# Designing a minibinder against holo-[acyl-carrier-protein] synthase

This site posed a problem of mixed chemistry. Its helices carried aromatic and aliphatic side chains among arginines, lysines and a glutamate, with a short strand and a methionine-bearing loop nearby. A binder had to cover the greasy surface while leaving those charges paired or solvated. The target was bacterial holo-[acyl-carrier-protein] synthase, and the starting design was a helical minibinder of 94 residues.

Target sequence: MIIGTGVDIVKNKRIERLINKYGEHFLKKVYTEIEIEYCQAKKKSISSFAARFAAKEAVLKALGTGMRNNNWQEIEIANNELGKPEVLLFNKTAKKAEELKVTSIFISISHEKEYSIAQIIMEGEK

Starting binder: NEYKKIAKELFSYVLKKLREYLDEYGDELDGDKRDALEKAIEYAEDFLAADSDDDLEKYRQKFVDVMAGGEKDVNLYDRIAADDEDLYLIIIIL

Computed backbone of the complex, before any changes:
């Protein structure tokens, strides 16, 4: 059954401004090392970063935690061998998903020149 | 050290914005929300006055916790984010 859902849309230029102004400080607060390496390798690095920002927000919305702990490093968007994005949870955020009996997390990402959007569906048991 | 400089700059900006919000909307806040806002301002001030790494992390965490609602589930992010998207994003990277 569906345990929770989340969706978030992010203006790419807002992420660009944060990267330009705060550099590594912003990146290391929000993204994992794997995410940073992946996004920096992309031709459209800003939209890749923005999509993952939106995905992390959508995960937090689906869990119902909001900004309570601000554990962005505990959510990682990784790509499998086929290039499909998948969500990995760690530490307290993973424990929250287990408490909610989440068994599967599905992600869809889309972006264009101005915006990036991510949708999360969490499936699990009652 | 570059982290400390950036963090102090971010907290200085946030403190200015929270003081402005309290001055403009403080009388419209219920007691729990106003108390949380005043504590957030206090922790930001404590952060700016601190120097040791342990004190800096302590006050940063206290600030983040009170902004997220703390014990009373009073979420200041939702109210402030409605008025200032840049402030919301800056608080994320504190």
């Amino acid at each position: 059954m569906i345990i929770g859902t989340g969706v978030d849309i992010v203006k790419n230029k807002r992420i660009e401004r944060l990267i330009n102004k705060y550099g590594e400080h912003f990146l290391k607060k929000v993204y994992t090392e794997i995410e940073i390496e992946y996004c920096q390798a992309k031709k459209k690095s800003i939209s890749s970063f923005a999509a993952r920002f939106a995905a992390k927000e959508a995960v937090l919305k689906a869990l119902g935690t909001g900004m309570r702990n601000n554990n962005w490093q505990e959510i990682e968007i990784a790509n499998n061998e086929l290039g499909k994005p998948e969500v990995l949870l760690f530490n307290k955020t993973a424990k929250k998903a287990e408490e909610l009996k989440v068994t599967s997390i599905f992600i869809s990402i889309s972006h264009e020149k101005e915006y990036s959007i991510a949708q999360i569906i969490m499936e699990g048991e009652k | 050290n570059e982290y400390k400089k950036i963090a102090k700059e971010l907290f200085s900006y946030v403190l200015k914005k929270l003081r402005e919000y309290l001055d403009e909307y403080g009388d419209e806040l219920d007691g729990d929300k106003r108390d949380a806002l005043e504590k957030a301002i206090e922790y930001a001030e404590d952060f700016l006055a601190a120097d040791s790494d342990d004190d800096l992390e302590k006050y940063r965490q206290k600030f983040v916790d009170v902004m997220a609602g703390g014990e009373k589930d009073v979420n200041l992010y939702d109210r402030i984010a409605a008025d200032d998207e840049d402030l919301y994003l800056i608080i994320i990277i504190l």

Nobody measured binding here; every structure and outcome came from a computational prediction.

In the starting model, binder helix 5 supplied most of the interface, touching target residues that included Arg14, Leu18, Phe53 and Trp72. Binder helix 1 lay against target Tyr22 and His25, while helices 3 and 4 reached the target loop at Met67 and Arg68. Each variant was built on the best design so far, which I call the working design, and compared with it.

## Variant 1: I90L

I90L improved predicted target engagement relative to the starting design. In binder helix 5, Ile90 had only grazed target Tyr22, whereas leucine packed against the ring. Moving the side chain's branch point outward may have given a better fit. The pose also shifted, with binder Tyr77 gaining target Arg68 and binder Ile92 losing target Met67, so the benefit need not have been local. I90L was carried forward.

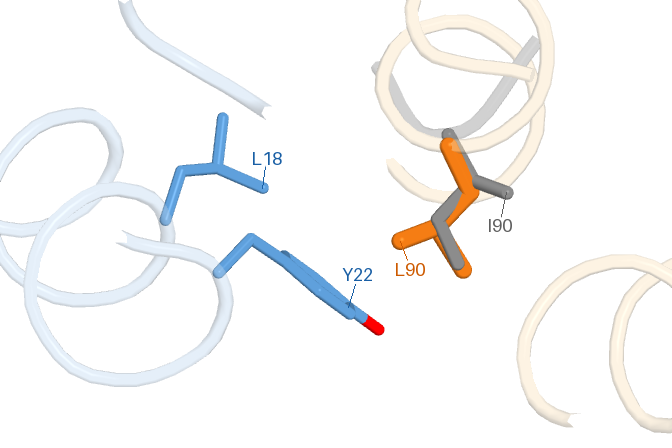
Binder I90L beside target Leu18 and Tyr22, with the old side chain in gray, the new one in orange and target residues in blue. These views use one predicted model apiece and draw its polar contacts as dashes; the text goes by what most predictions agree on, which may be fewer bonds.

## Variant 2: Y3W+A68R

I'd call Y3W+A68R a loser for predicted binding. Binder Tyr3 in helix 1 had rested on target His25, and binder Ala68 in helix 3 had brushed target Arg68. The variant could not be placed reliably on the target. Tryptophan's bulk or repulsion between the arginines could have been responsible, but neither substitution was tested alone. Both were dropped.

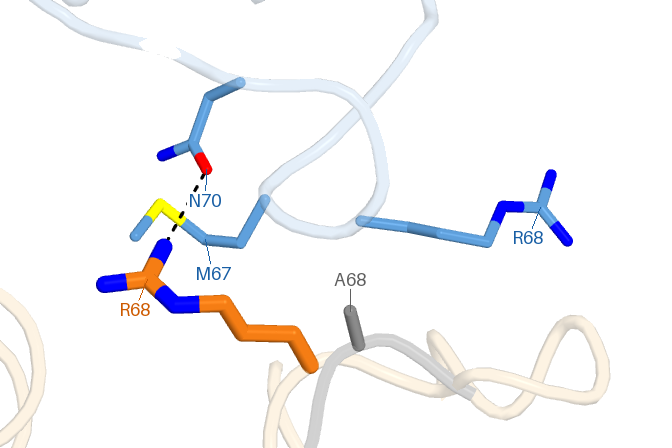
Binder A68R with target Met67, Arg68 and Asn70.

## Variant 3: Y77L+L89V

The Y77L+L89V variant's modelled binding paralleled that of the working design. In binder helix 4, Tyr77 had touched target Arg68 and Asn69, and leucine touched target Met67 instead. In helix 5, Leu89 had reached target Arg14, Leu18 and Phe53, while the shorter valine kept only Leu18. Either both changes mattered little or they offset each other. Neither was kept.

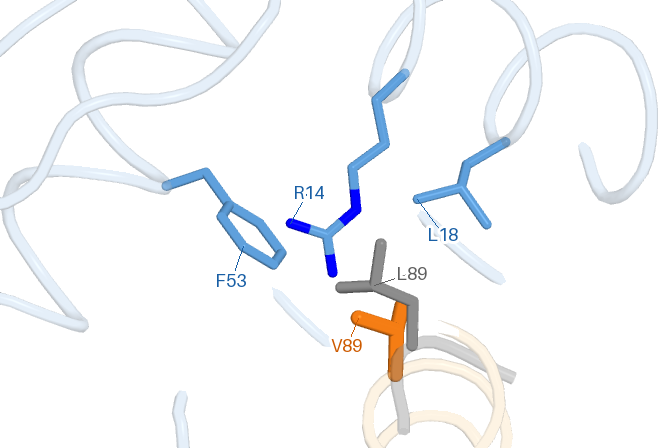
Binder L89V with target Arg14, Leu18 and Phe53.

## Variant 4: E85R

Judged against the working design, the E85R variant's predicted hold was far looser. Binder Glu85 in helix 5 had lain against target Arg14 and formed a salt bridge with it. With arginine there, no dependable binding arrangement emerged. Replacing an attraction with a like charge plausibly hurt in this sequence background, though there were no new contacts to check. The working design stayed as it was.

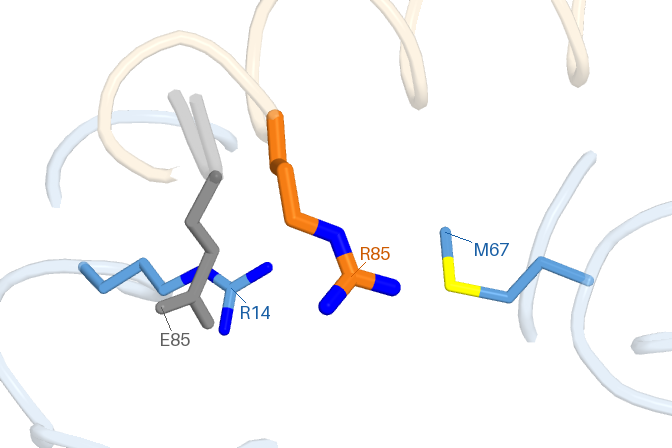
Binder E85R with target Arg14 and Met67.

## Variant 5: L10Q

After L10Q, the binder was predicted to hold on about as tightly as before. Like Leu10 in binder helix 1, glutamine leaned on target Tyr22, and its amide added a hydrogen bond to target His25. However, binder Tyr3 and Ile6 came off that histidine, and binder Tyr77 lost target Arg68. Gains and losses may have cancelled, and Leu10 stayed.

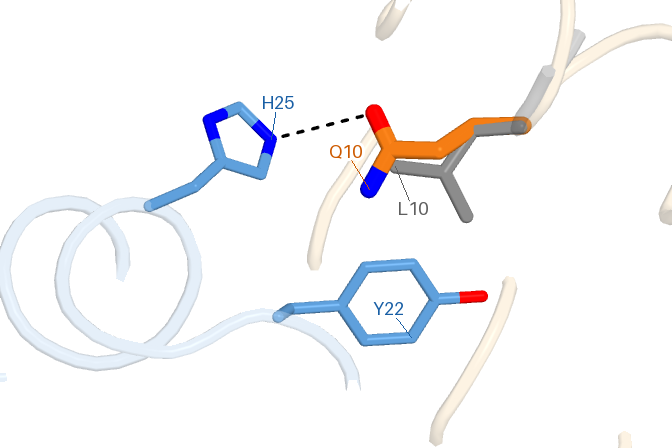
Binder L10Q with target Tyr22 and His25.

## Variant 6: L89M

L89M improved computed engagement over the working design. Methionine in binder helix 5 met the same target residues as leucine had: Arg14, Leu18 and Phe53. Elsewhere, binder Ile92 regained target Met67, and binder Tyr77 lost target Arg68. The unchanged partners left the gain unexplained, although a longer, flexible chain may have settled better among them. L89M joined I90L in the working design.

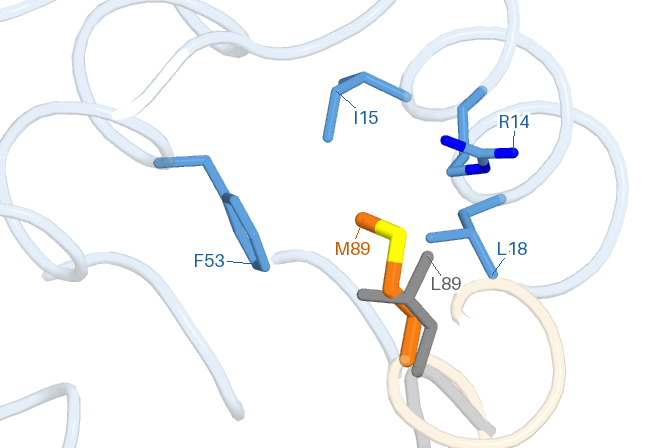
Binder L89M with target Arg14, Ile15, Leu18 and Phe53.

## Variant 7: D86T

I'd count D86T as a loss for predicted binding. Binder Asp86 in helix 5 had formed a salt bridge with target Arg14, while threonine made no lasting contact. A neutral hydroxyl was probably a poor replacement for a carboxylate beside this basic stretch of the target. Asp86 was retained.

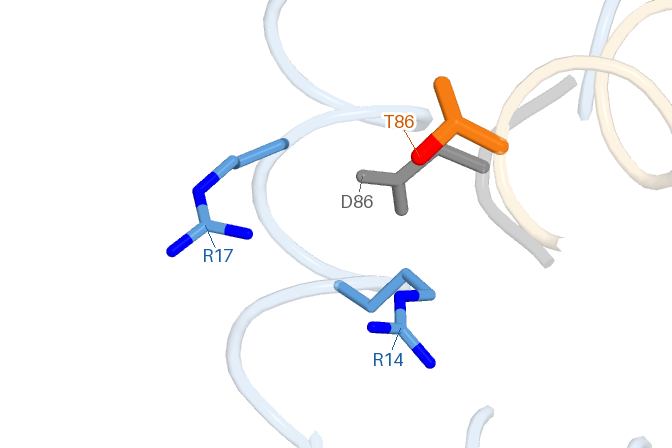
Binder D86T with target Arg14 and Arg17.

## Variant 8: Y88L

In modelled binding, the Y88L variant underperformed the working design by a wide margin. Binder Tyr88 in helix 5 had both packed against target Glu57 and hydrogen-bonded to it. Leucine touched only target Met67. I suspect the smaller, branched side chain could not fill the space as a flat ring did. It was discarded.

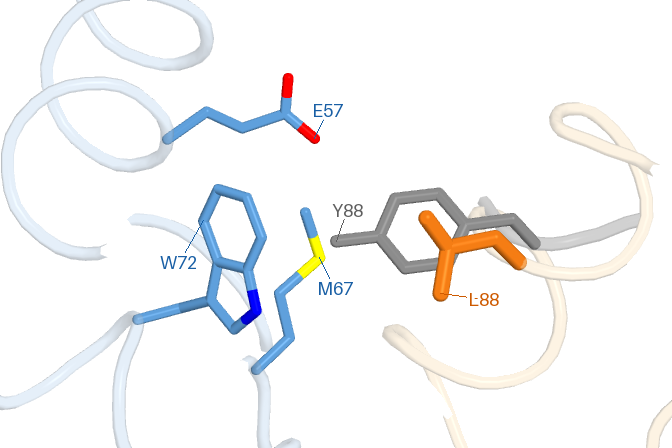
Binder Y88L with target Glu57, Met67 and Trp72.

## Variant 9: I92M

Against the working design, the I92M variant's expected hold was looser. Binder Ile92 in helix 5 had contacted target Phe53, Met67 and Trp72, and methionine kept the last two but lost Phe53. Isoleucine's compact, stiffer shape may have suited this hydrophobic cluster better, and it stayed.

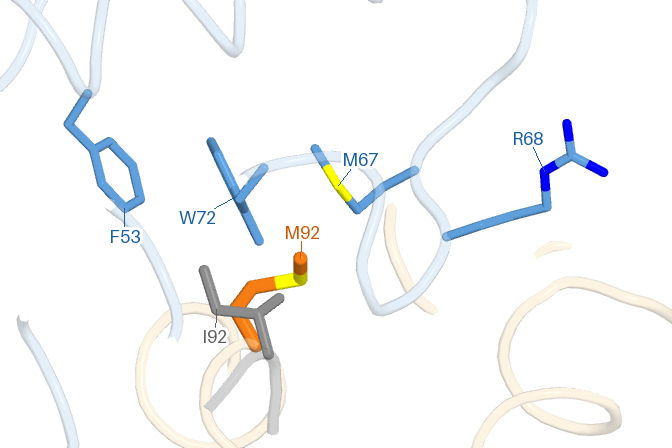
Binder I92M with target Phe53, Met67, Arg68 and Trp72.

## Variant 10: Y88I

After Y88I, the modelled binder held on more loosely than the working design. Isoleucine gave up tyrosine's contacts with target Glu57 and found no consistent partner, while binder Ile92 lost target Phe53. Together with Y88L, this suggested that hydrophobicity alone was insufficient here. The substitution was dropped.

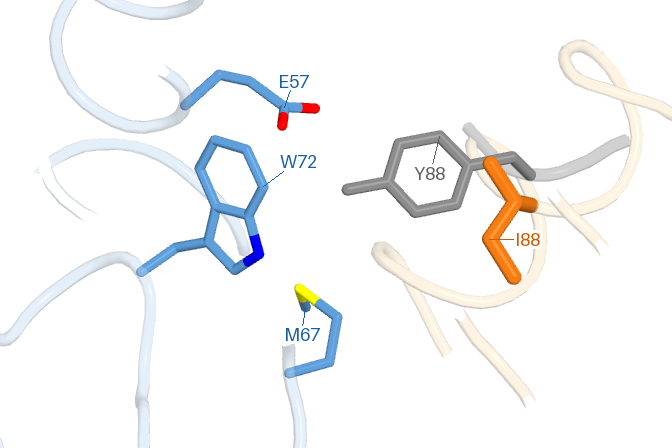
Binder Y88I with target Glu57, Met67 and Trp72.

## Variant 11: A68Y

A68Y reduced predicted engagement. In this working design, binder Ala68 had sat against target Arg68 with a backbone hydrogen bond. Tyrosine touched target Met67 and Arg68 but lacked that bond. Packing also disappeared between binder Tyr88 and target Glu57, and between binder Ile92 and target Met67. The large ring may have prevented a close approach to the loop, and Ala68 remained.

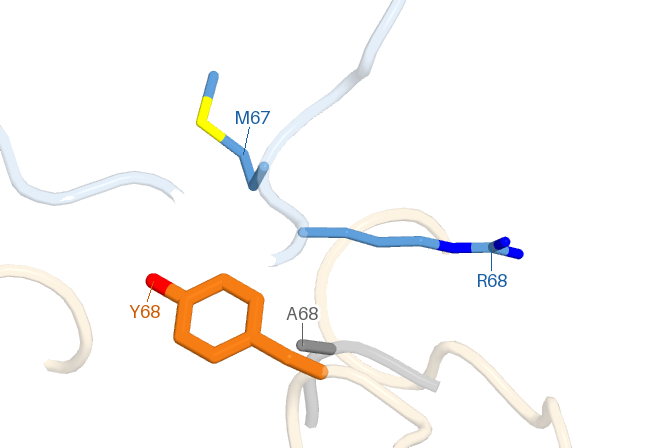
Binder A68Y with target Met67 and Arg68.

## Variant 12: Y88F

I'd call Y88F neutral for predicted binding. Removing the hydroxyl ended the hydrogen bond to target Glu57, and the ring instead nestled against target Phe53, Met67 and Trp72. Binder Asp78 gained a hydrogen bond to the backbone of target Met67, binder Ile92 lost that methionine, and binder Glu85 came near the like-charged target Glu57.

Since phenylalanine was tolerated where leucine and isoleucine were not, the aromatic ring appeared to matter more than the hydroxyl. Tyr88 stayed in the working design.

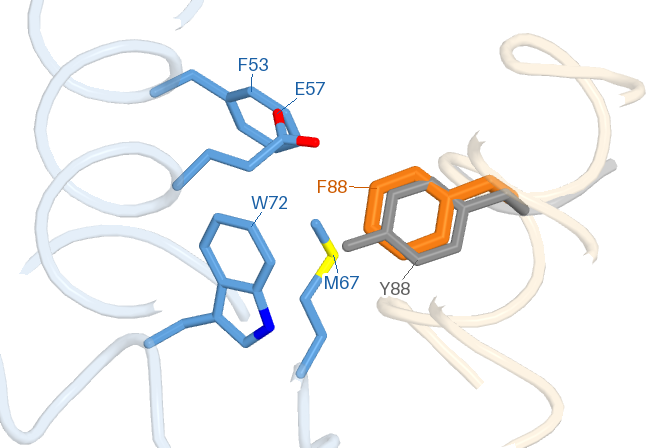
Binder Y88F with target Phe53, Glu57, Met67 and Trp72.

## Variant 13: N75D

The N75D variant's computed binding roughly matched that of the working design. Asn75, in a binder loop, had only skimmed target Met67 and Arg68. Aspartate touched target Gly66 and hydrogen-bonded to the Met67 backbone. Binder Leu10 and Val64 picked up target His25 and Asn69 respectively, while binder Ile92 lost target Met67. The added contacts brought no clear benefit, perhaps because a carboxylate is costly to take out of water. N75D was not kept.

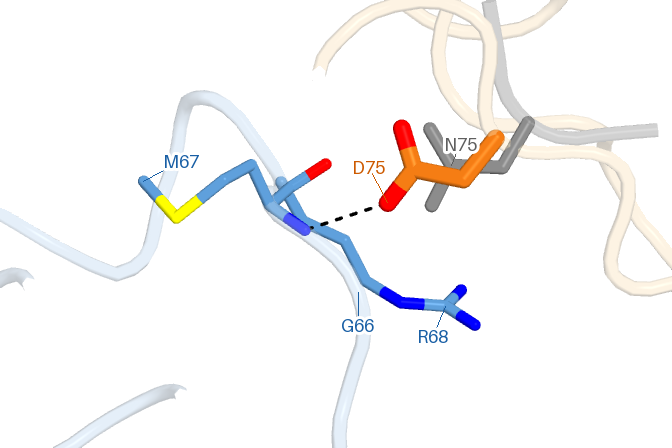
Binder N75D with target Gly66, Met67 and Arg68.

## Variant 14: L10W

Compared with the working design, the L10W variant's predicted hold was much looser. Binder Leu10 had rested against target Tyr22, and with tryptophan the complex could not be modelled with confidence. Glutamine had been tolerated here, so excess bulk seemed a likely cause. The substitution was discarded.

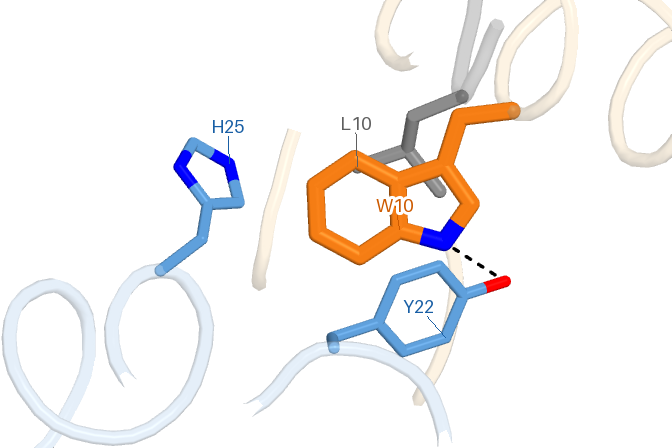
Binder L10W with target Tyr22 and His25.

## Variant 15: E85R

After E85R, this time on a design containing Met89, the binder was predicted to hold on more tightly. Binder Glu85 had paired with target Arg14. Arginine instead reached the target strand, forming a salt bridge with Asp8 and a hydrogen bond to the backbone of Ile9. These apparently outweighed the nearby positive charge of target Arg14 and the loss of binder Ile92's contact with target Met67.

The same substitution had fared far worse in variant 4, and the two backgrounds differed only by L89M. Methionine, one helical turn away, may have let the arginine find its new partners, though the contacts did not show how. E85R was carried forward.

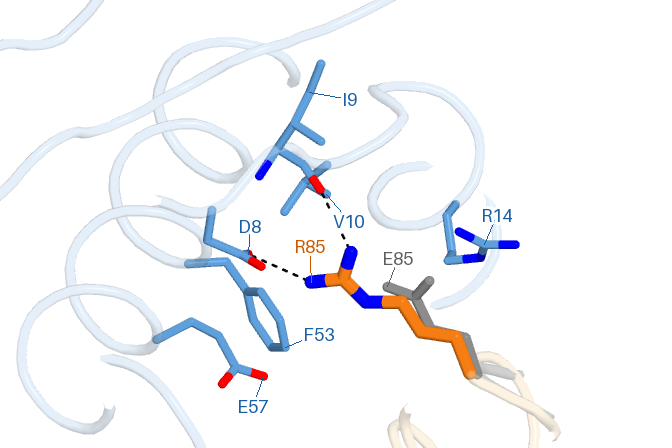
Binder E85R with target Asp8, Ile9, Val10, Arg14, Phe53 and Glu57.

## Variant 16: Y13D

Y13D left predicted engagement comparable to the working design. Tyr13 in binder helix 1 had lacked a stable target partner, while aspartate formed a salt bridge with target Lys21 and a hydrogen bond to target Tyr22. Binder Tyr3 lost target His25. That loss, or competition from water, may have offset the new polar bonds. The variant was not adopted.

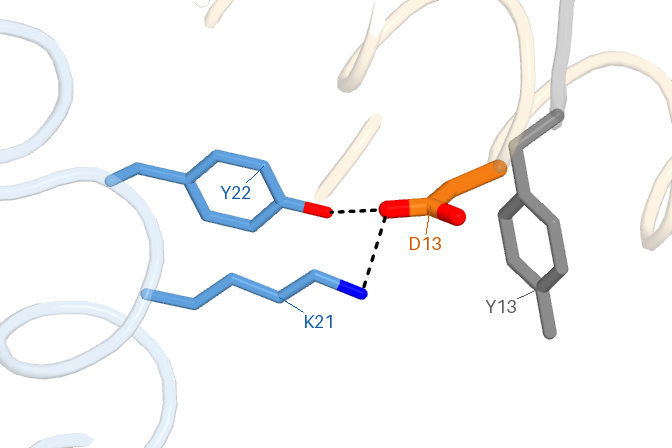
Binder Y13D with target Lys21 and Tyr22.

## Variant 17: Y13D+L94V

I'd call Y13D+L94V a winner for predicted binding. Binder Asp13 again bonded to target Lys21 and Tyr22, and binder Tyr3 again lost target His25. At the binder's C-terminus, valine preserved leucine's backbone hydrogen bond to target Lys29. Binder Glu9 also gained packing against target Lys21.

Because Y13D alone had been neutral, adding L94V made the difference, either by itself or in cooperation with Asp13. Valine's own contacts did not explain why. Both substitutions were kept.

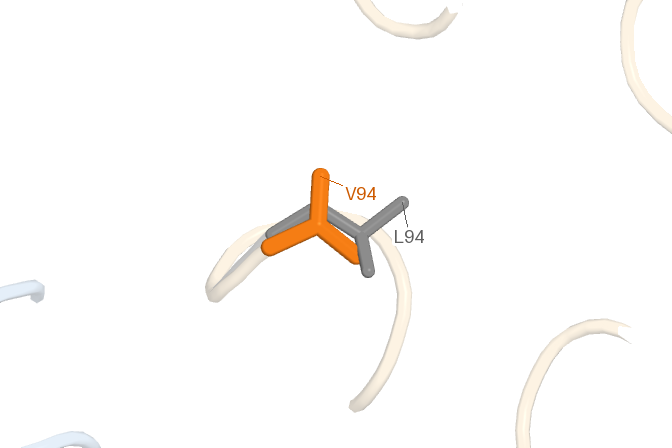
Binder L94V, with no target residue near enough to be drawn.

## The resulting design

The best design overall was Y13D+E85R+L89M+I90L+L94V. Its predicted binding was far better than that of the start, and its interface was modelled with confidence.

Final binder: NEYKKIAKELFSDVLKKLREYLDEYGDELDGDKRDALEKAIEYAEDFLAADSDDDLEKYRQKFVDVMAGGEKDVNLYDRIAADDRDLYMLIIIV

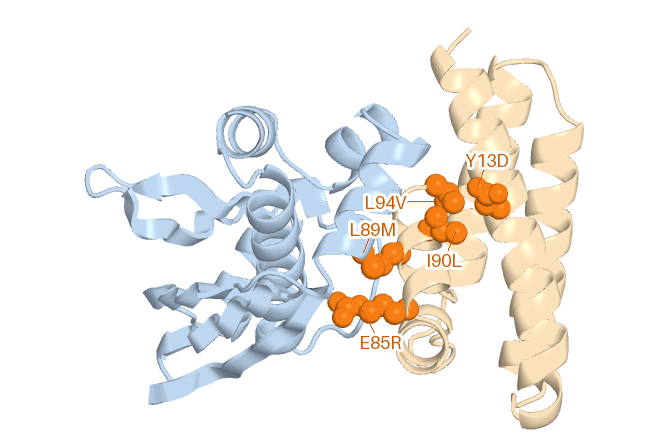
The whole final complex, with the target in pale blue, the binder in pale orange and side chains that differ from the start as orange spheres.

## What this target wanted from a binder

The predictions favored a hydrophobic face on binder helix 5. That meant an aromatic ring at position 88, methionine at 89 against target Arg14, Leu18 and Phe53, leucine at 90 against target Tyr22, and isoleucine at 92 against target Phe53 and Trp72. Binder Ile93 also packed against target Tyr22, Phe26 and Lys29, but was never varied.

Around that face, they favored binder Asp86 paired with target Arg14 and Arg17, and binder Arg85 reaching target Asp8, the latter only with Met89 present. On helix 1, a medium-sized leucine or glutamine at position 10 suited target Tyr22. Binder Asp13, facing target Lys21, was part of a gain only alongside Val94.

The predictions argued against leucine or isoleucine at binder position 88, threonine at 86, methionine at 92, and bulky rings at 10 or 68. New polar bonds alone did not guarantee a gain, and the charge favored at position 85 depended on the neighboring sequence.